# Nanobody design against Mini-ribonuclease 3

Target, Mini-ribonuclease 3 from Bacillota: MEQNQAPLCDRGQIQMLAYAYMGDALYDAFVRDRLIRRHPGETAHQLHLRAVRVVRCGAQAKTALGILDSLTPQERDIFRRGRNAKSPTVPKNADVGEYRLATGFEALLGYLHLHGNGERLQEILALCEAQGWEDE

Starting nanobody, numbered sequentially along the chain: QVQLAETGGGLVQPGGARTLSCAASESLLGILVIGWYRQAPGKPRELVAEINRKGWELYGDSLKGRFTISRDNAANTVNLQMNNLAPEDTALYYCNAEKVEGGRLNEYWGQGTQVTVSS

Folding the sequences together gives this model.
């Protein structure tokens, strides 16, 4: 039975950190899909090592900076709100600026997905891939 | 470092209009987004308007088309046209810029210019 895919309509009930929670999974899945296709014949361990370099906080921060000019005003507002959301669990040895940028990026991805903007989500992900990853 | 200088504040009668100007010390083409925030006494600072280097504009929710942001790349200025001013628009208006530098998103603020709307 196909599930109804209705966009979330009540933005005030979903916090930016929940959007980032979803976006983390979306980006990780996208990166894994692309790396498997780029590196046929590599083991799961080899692919994991590549993926970690792409999805780690600092790499996501660099990716976020590279796409900021491509965001609509509304998307930039979501990114800013995600970047500014207070997180109780920032790792002690993380660069706070990079962590906040990564959170804003993930919040944007999660927002687009949860609000039914899947075509735009794919456009953003393609821009991320096109600017290049430091997996090699 | 980006330096921002606001001008155009002052006393305005209700229903009046005013244009604020923000001069940047660098080319606006190197600045990701630049715009205006305001802070009324006892209230938090809030977004008024901003414009990115592609000319895409964003306005604060409460302004409902009374304010217009524009940019002049040749003059390195960003202007805020404010129409139909009311006492609730009384605030210190700040220019703000965000710039990507050295793998970071840096934020710069002007000193602010006061707009006072009084009957």
């Amino acid at each position: 039975m196909e599930q109804n895919q209705a966009p979330l309509c009540d933005r005030g009930q979903i916090q930016m950190l929940a959007y980032a929670y979803m976006g983390d999974a979306l980006y990780d899945a996208f990166v894994r899909d692309r790396l498997i296709r780029r590196h046929p014949g590599e083991t799961a361990h080899q692919l994991h090592l590549r993926a970690v370099r792409v999805v780690r906080c600092g790499a996501q921060a660099k990716t976020a900076l590279g796409i900021l000019d491509s965001l609509t005003p509304q998307e930039r507002d979501i990114f800013r709100r995600g970047r500014n959301a207070k997180s109780p669990t920032v790792p002690k040895n993380a660069d706070v600026g990079e962590y906040r940028l990564a959170t804003g990026f993930e919040a944007l991805l999660g927002y687009l997905h949860l609000h039914g903007n899947g075509e735009r989500l794919q456009e953003i992900l393609a821009l991320c891939e096109a600017q290049g990853w430091e997996d090699e | 470092q980006v330096q921002l200088a606001e001008t155009g504040g002052g006393l305005v009668q209700p229903g009046g209009a005013r244009t604020l100007s923000c001069a940047a010390s660098e080319s606006l083409l190197g600045i990701l987004v630049i715009g205006w925030y305001r802070q009324a006494p006892g209230k938090p600072r809030e977004l008024v308007a901003e414009i990115n280097r592609k000319g895409w504009e964003l306005y604060g929710d409460s302004l409902k088309g009374r304010f217009t942001i524009s940019r002049d790349n040749a003059a390195n200025t960003v202007n805020l046209q404010m129409n139909n001013l009311a006492p609730e628009d009384t605030a210190l208006y700040y220019c703000n810029a965000e710039k990507v530098e050295g793998g970071r998103l840096n934020e710069y603020w002007g000193q602010g210019t006061q707009v006072t709307v009084s009957s």

All structures and binding outcomes here are computed predictions, and none has been tested by experiment.

1. With p.Trp56Gln in CDR2, the nanobody is expected to be a stronger binder than the starting design. Trp56 lies against target Leu71, Thr72 and Pro73, whereas glutamine keeps only Pro73. Binder Leu58 gains contact with target Gln74, and binder Lys54 stops packing against target Asp69. A smaller, polar side chain may suit this spot, and the variant becomes the reference, the design on which further replacements are made.

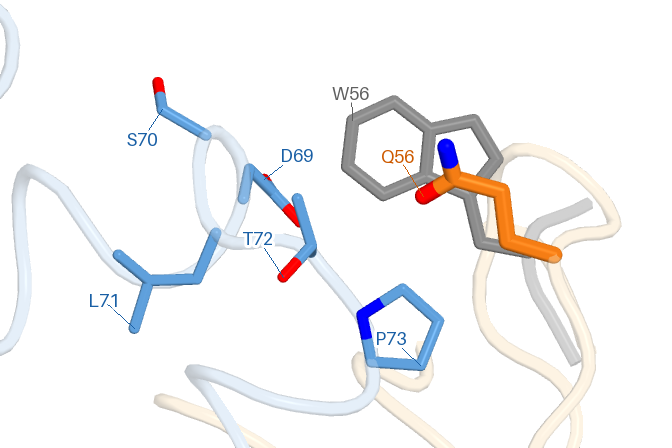
Replacement p.Trp56Gln beside target Asp69 to Pro73, with the old side chain gray, the new one orange and target residues blue. In every panel, a dashed line is a polar contact in that particular model; the text goes by what most predictions agree on, which may be fewer bonds.

2. At the same position, p.Gln56Leu gives a far poorer predicted binder. Glutamine rests on target Pro73, but the leucine variant cannot be placed reliably on the target. Since both tryptophan and leucine trail glutamine, polarity may matter more than size here. Gln56 stays.

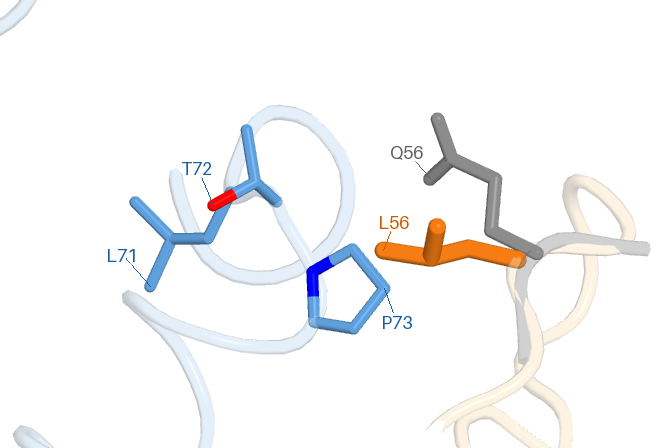
Replacement p.Gln56Leu, overlaid on the reference pose, with target Leu71, Thr72 and Pro73.

3. The CDR2 replacement p.Glu57Thr leaves the prediction essentially unchanged and is not kept. Either side chain only grazes target Pro73, which suggests a peripheral position. Binder Leu58 loses its contact with target Gln74 at no evident cost.

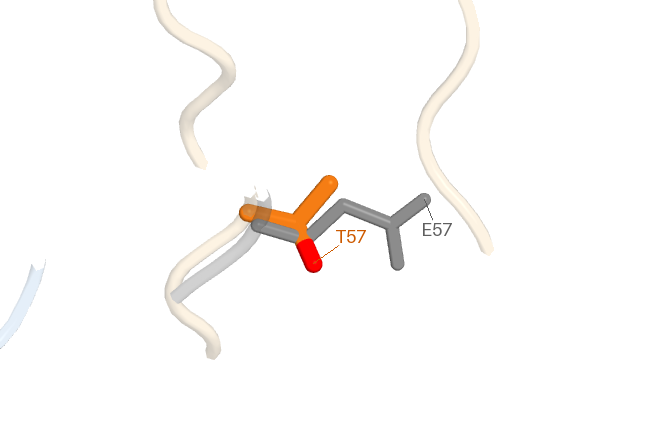
Replacement p.Glu57Thr, with no target residue near enough to draw.

4. Variant p.Leu32Thr/p.Leu58Lys comes out behind in the prediction. In CDR1, Leu32 contacts target Leu68 and Asp69, while threonine reaches only Leu68. In CDR2, lysine retains the contacts of Leu58 with target Pro73 and Asp77, forms no salt bridge with that aspartate, and loses target Gln74. Either replacement could be responsible, and both are dropped.

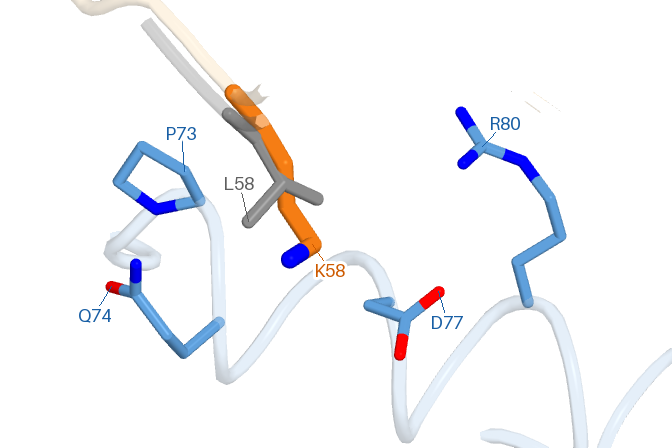
Replacement p.Leu58Lys with target Pro73, Gln74, Asp77 and Arg80.

5. In CDR3, p.Glu98Ser is computed to be highly unfavorable. Glu98 forms salt bridges with target Arg76 and Arg80, and with serine no dependable binding mode emerges. A short, neutral side chain probably cannot reach these arginines or balance their charge, so the glutamate remains.

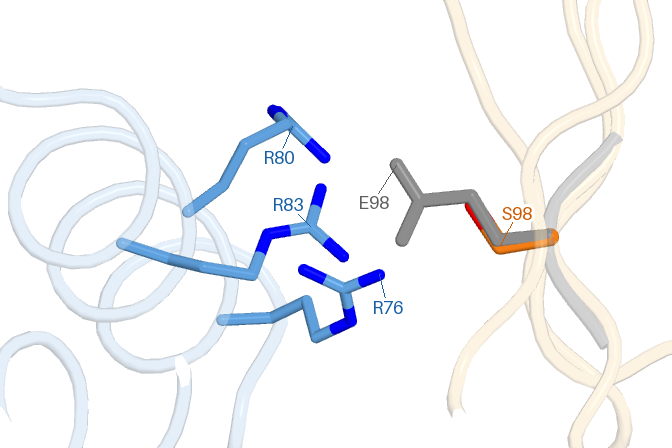
Replacement p.Glu98Ser, overlaid on the reference pose, with target Arg76, Arg80 and Arg83.

6. Variant p.Asn52Tyr/p.Arg104Tyr is expected to be a much weaker binder. In the reference, Asn52 of CDR2 brushes target Pro73, and Arg104 of CDR3 forms a salt bridge with target Asp95. The variant's placement is uncertain. Crowding by the first tyrosine and loss of the charge pair through the second are both plausible causes, and neither replacement is kept.

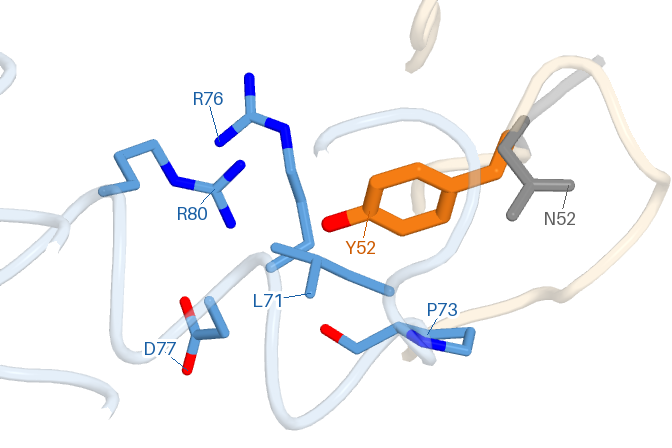
Replacement p.Asn52Tyr, overlaid on the reference pose, with target residues including Pro73, Arg76 and Asp77.

7. The prediction for p.Gly30Ser/p.Glu57Thr is about level with the reference, which stands. Position 30 in CDR1 makes no consistent target contact as glycine or serine, and position 57 again only skims target Pro73. Neither appears to contribute much.

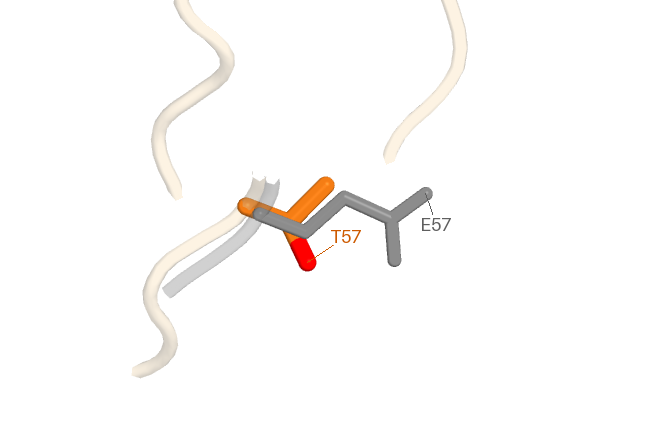
Replacement p.Glu57Thr, without any target residue in drawing range.

8. Introducing p.Leu105Arg into CDR3 puts the design far behind in the prediction. Leu105 nestles against target Leu68, Leu101 and Arg83, while the arginine variant finds no convincing position on the target. A positive charge is probably ill suited to a site made of leucines and another arginine. Leu105 is retained.

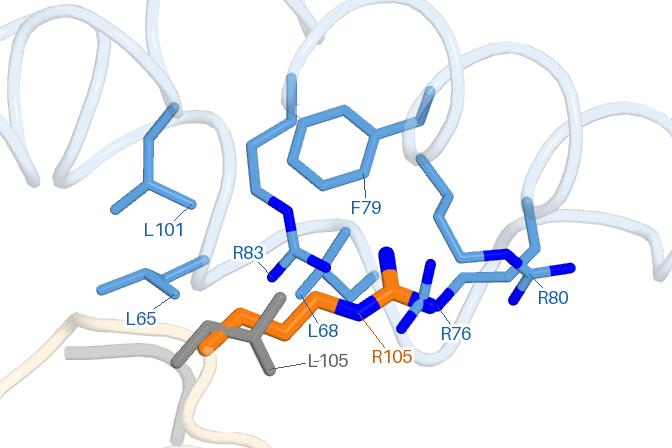
Replacement p.Leu105Arg, overlaid on the reference pose, with target residues including Leu68, Arg83 and Leu101.

9. Variant p.Arg53Asn/p.Glu98Met is a much poorer predicted binder and is set aside. It removes the charges that pair Arg53 of CDR2 with target Asp69, and binder Glu98 with target Arg76 and Arg80. The modelled complex is too uncertain to supply new contacts. Lost salt bridges are a likely cause, though the share of each replacement is unknown.

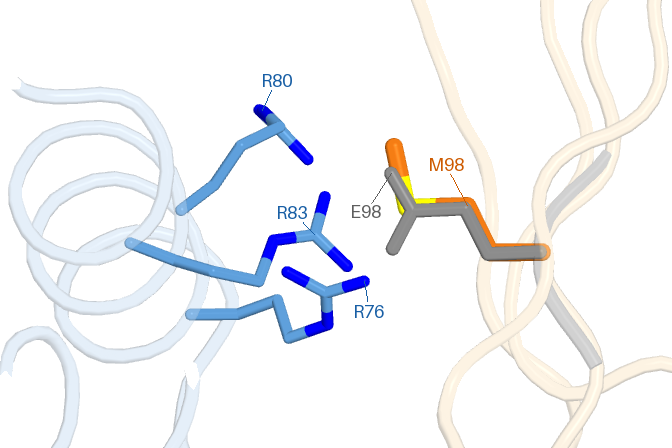
Replacement p.Glu98Met, overlaid on the reference pose, with target Arg76, Arg80 and Arg83.

10. On its own, p.Leu58Val is computed to be strongly unfavorable. Leucine spans target Pro73, Gln74 and Asp77, and valine meets only Pro73. Reduced contact need not be the explanation, because valine also branches next to the backbone and may fit poorly for that reason. The reference is unchanged.

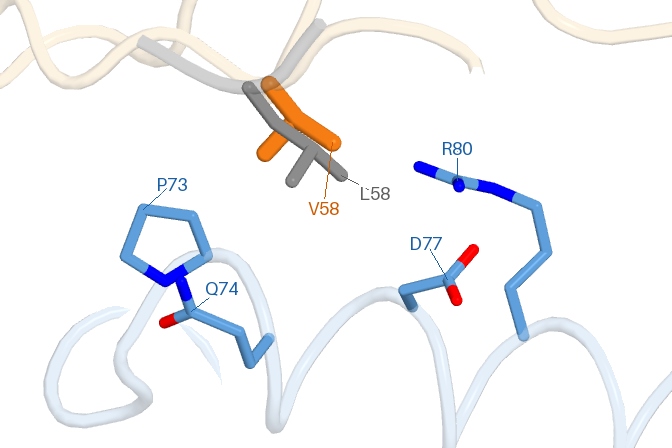
Replacement p.Leu58Val with target Pro73, Gln74, Asp77 and Arg80.

11. A weaker binder is expected from p.Leu105Phe. The ring preserves leucine's contacts with target Leu68, Arg83 and Leu101 and adds target Leu65, while binder Leu58 loses target Gln74. The extra hydrophobic contact brings no net gain, which suggests that shape counts for more than bulk here. Leucine stays.

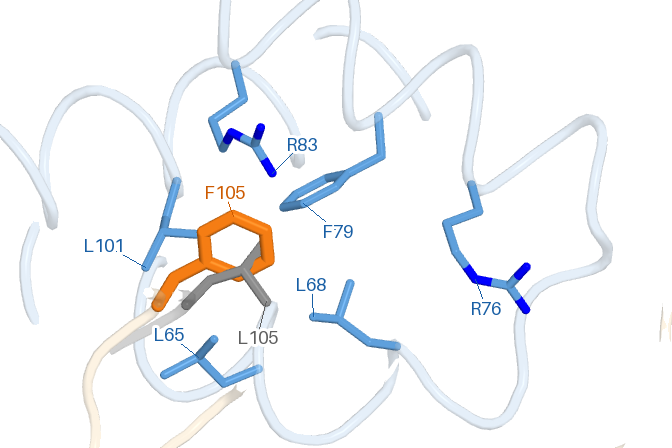
Replacement p.Leu105Phe with target residues including Leu65, Leu68, Arg83 and Leu101.

12. Variant p.Leu32Pro comes out behind in the prediction and is not adopted. Leucine's packing against target Leu68 and Asp69 gives way to glancing contact with target Asp69 and Arg76. Binder Lys54 loses its hydrogen bond to the backbone of target Asp69, although binder Glu107 gains a salt bridge with target Arg83. Proline probably covers this surface too thinly and may also reshape CDR1.

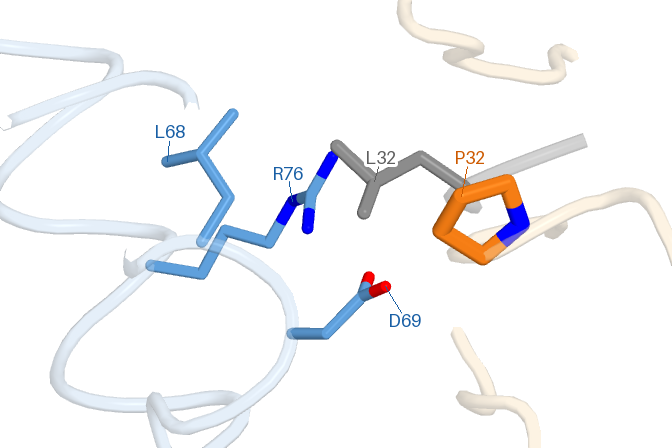
Replacement p.Leu32Pro with target Leu68, Asp69 and Arg76.

13. Together, p.Leu32Arg/p.Leu105Phe make a far poorer predicted binder, and both are discarded. The two original leucines share target Leu68 as a partner, and without them the nanobody has no well-defined placement. Phe105 alone carries a smaller penalty, so Arg32 seems to add to the cost, perhaps by bringing charge to a hydrophobic surface.

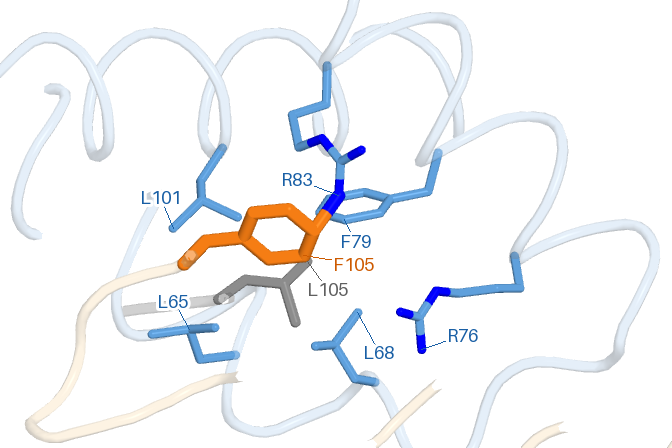
Replacement p.Leu105Phe with target residues including Leu68, Phe79 and Leu101.

14. The replacement p.Leu105Glu is computed to be very unfavorable. Glutamate forms salt bridges with target Arg76 and Arg83 in place of leucine's packing against target Leu68, Arg83 and Leu101. Binder Leu58 also loses target Gln74. Charge pairing apparently cannot substitute for a hydrophobic fit at this position, and the reference keeps its leucine.

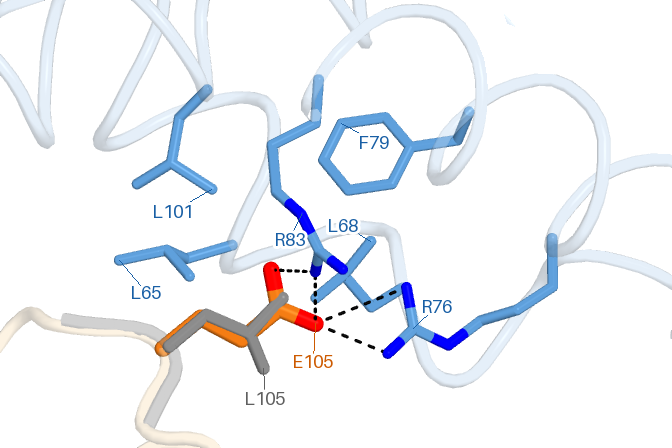
Replacement p.Leu105Glu with target residues including Leu68, Arg76, Arg83 and Leu101.

15. Variant p.Asn52Thr/p.Leu58Gly comes out ahead in the prediction and becomes the reference. Binder position 52 trades a faint contact with target Pro73 for one with target Arg76. Gly58 merely brushes target Pro73, where leucine lies across Pro73, Gln74 and Asp77. Binder Lys54 now packs against target Asp69 instead of hydrogen bonding to its backbone, and binder Glu98 loses its salt bridge with target Arg76. These contacts do not explain the gain, and neither replacement can be credited alone.

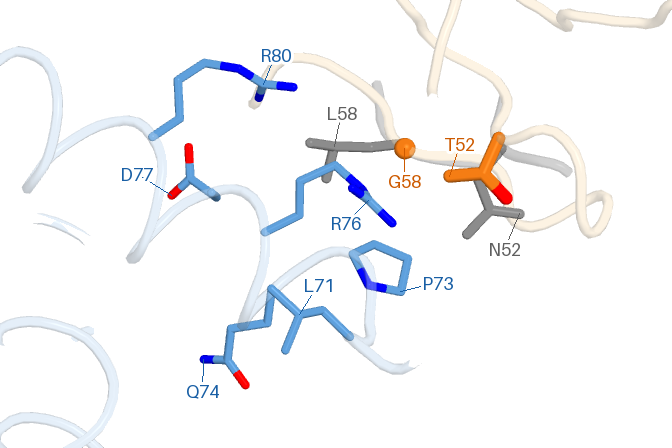
Replacements p.Asn52Thr/p.Leu58Gly with target residues including Pro73, Gln74, Arg76 and Asp77.

16. Against this reference, p.Gly58Asn/p.Glu98Leu is expected to be a much weaker binder and is dropped. Asn58 makes fuller contact with target Pro73 than glycine does, but Leu98 only grazes target Arg76 and Arg80, giving up the salt bridge to the latter. Binder Glu50 also loses its bridge to target Arg80, and binder Leu105 loses target Leu101. In return, binder Leu47 and Glu50 meet target Pro73, and binder Lys54 forms a salt bridge with target Asp69. Leaving target Arg80 unpaired may outweigh these gains, although Asn58 could share the blame.

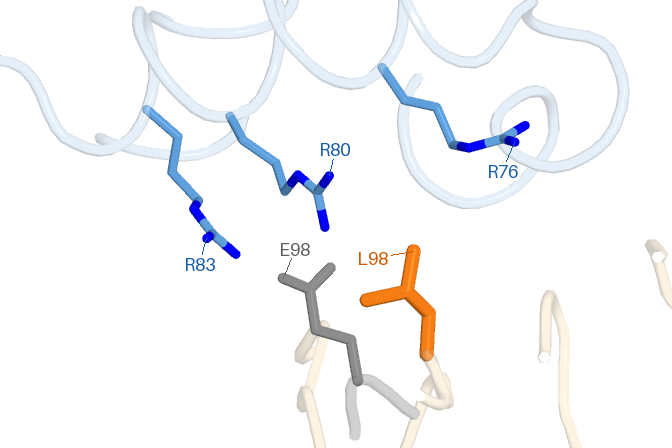
Replacement p.Glu98Leu with target Arg76, Arg80 and Arg83.

17. With p.Glu50Asp/p.Leu105Tyr, the design falls far behind in the prediction, and the reference stands. Glu50 of CDR2 pairs with target Arg80 and binder Leu105 sits against target Leu68, Arg83 and Leu101, but the variant yields no trustworthy arrangement. Aspartate may be too short for the salt bridge, or tyrosine too large and polar for the leucine site. The two effects cannot be separated.

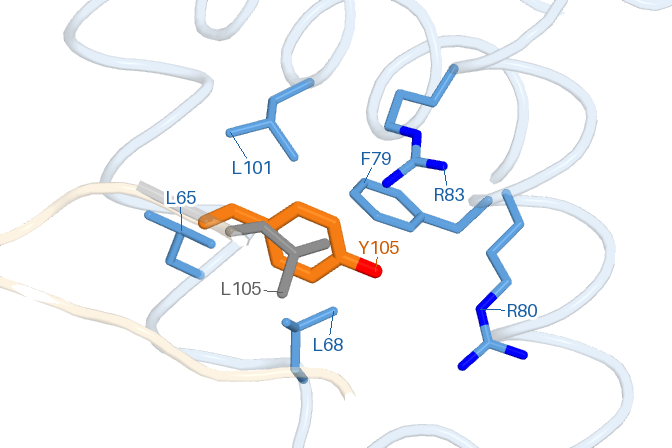
Replacement p.Leu105Tyr, overlaid on the reference pose, with target residues including Leu68, Arg83 and Leu101.

The best design overall is variant 15, which carries p.Asn52Thr/p.Trp56Gln/p.Leu58Gly. It is a far better predicted binder than the starting nanobody, although confidence in its modelled interface is only moderate.

Final sequence: QVQLAETGGGLVQPGGARTLSCAASESLLGILVIGWYRQAPGKPRELVAEITRKGQEGYGDSLKGRFTISRDNAANTVNLQMNNLAPEDTALYYCNAEKVEGGRLNEYWGQGTQVTVSS

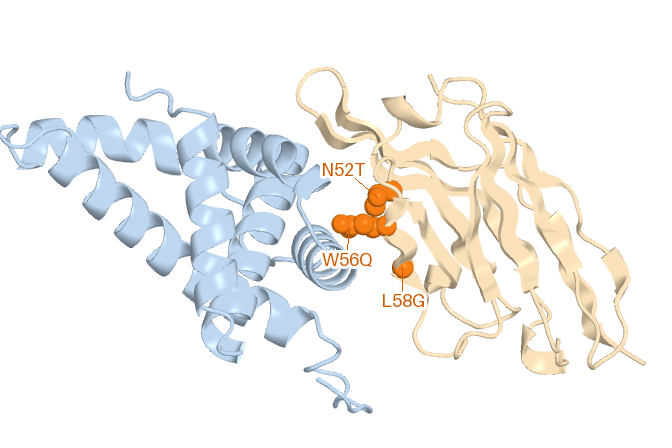
The whole final complex, with the target pale blue, the binder pale orange and the replacements p.Asn52Thr/p.Trp56Gln/p.Leu58Gly marked by orange spheres.

On this mostly helical site, the predictions favor aliphatic packing accompanied by complementary charges. Binder Leu32 and Leu105 share target Leu68, with Leu105 also reaching target Arg83 and Leu101, while binder Val100 covers target Leu65. Binder Glu50 and Glu98 pair with target Arg80, and binder Arg53 and Arg104 pair with target Asp69 and Asp95, respectively. Single replacements support leucine at binder positions 32 and 105 and glutamate at 98. The case for Glu50, Arg53 and Arg104 rests on contacts and double replacements, and that for Val100 on contacts alone.

Near target Pro73, the predictions favor polar glutamine at binder position 56 and the combination of Thr52 with Gly58, while the replacements tried at 30 and 57 make little difference. They argue against charged or aromatic residues at 105, proline at 32, leucine at 56, valine at 58 and removal of the negative charge at 98. An added contact or salt bridge is not by itself a sign of a better predicted binder.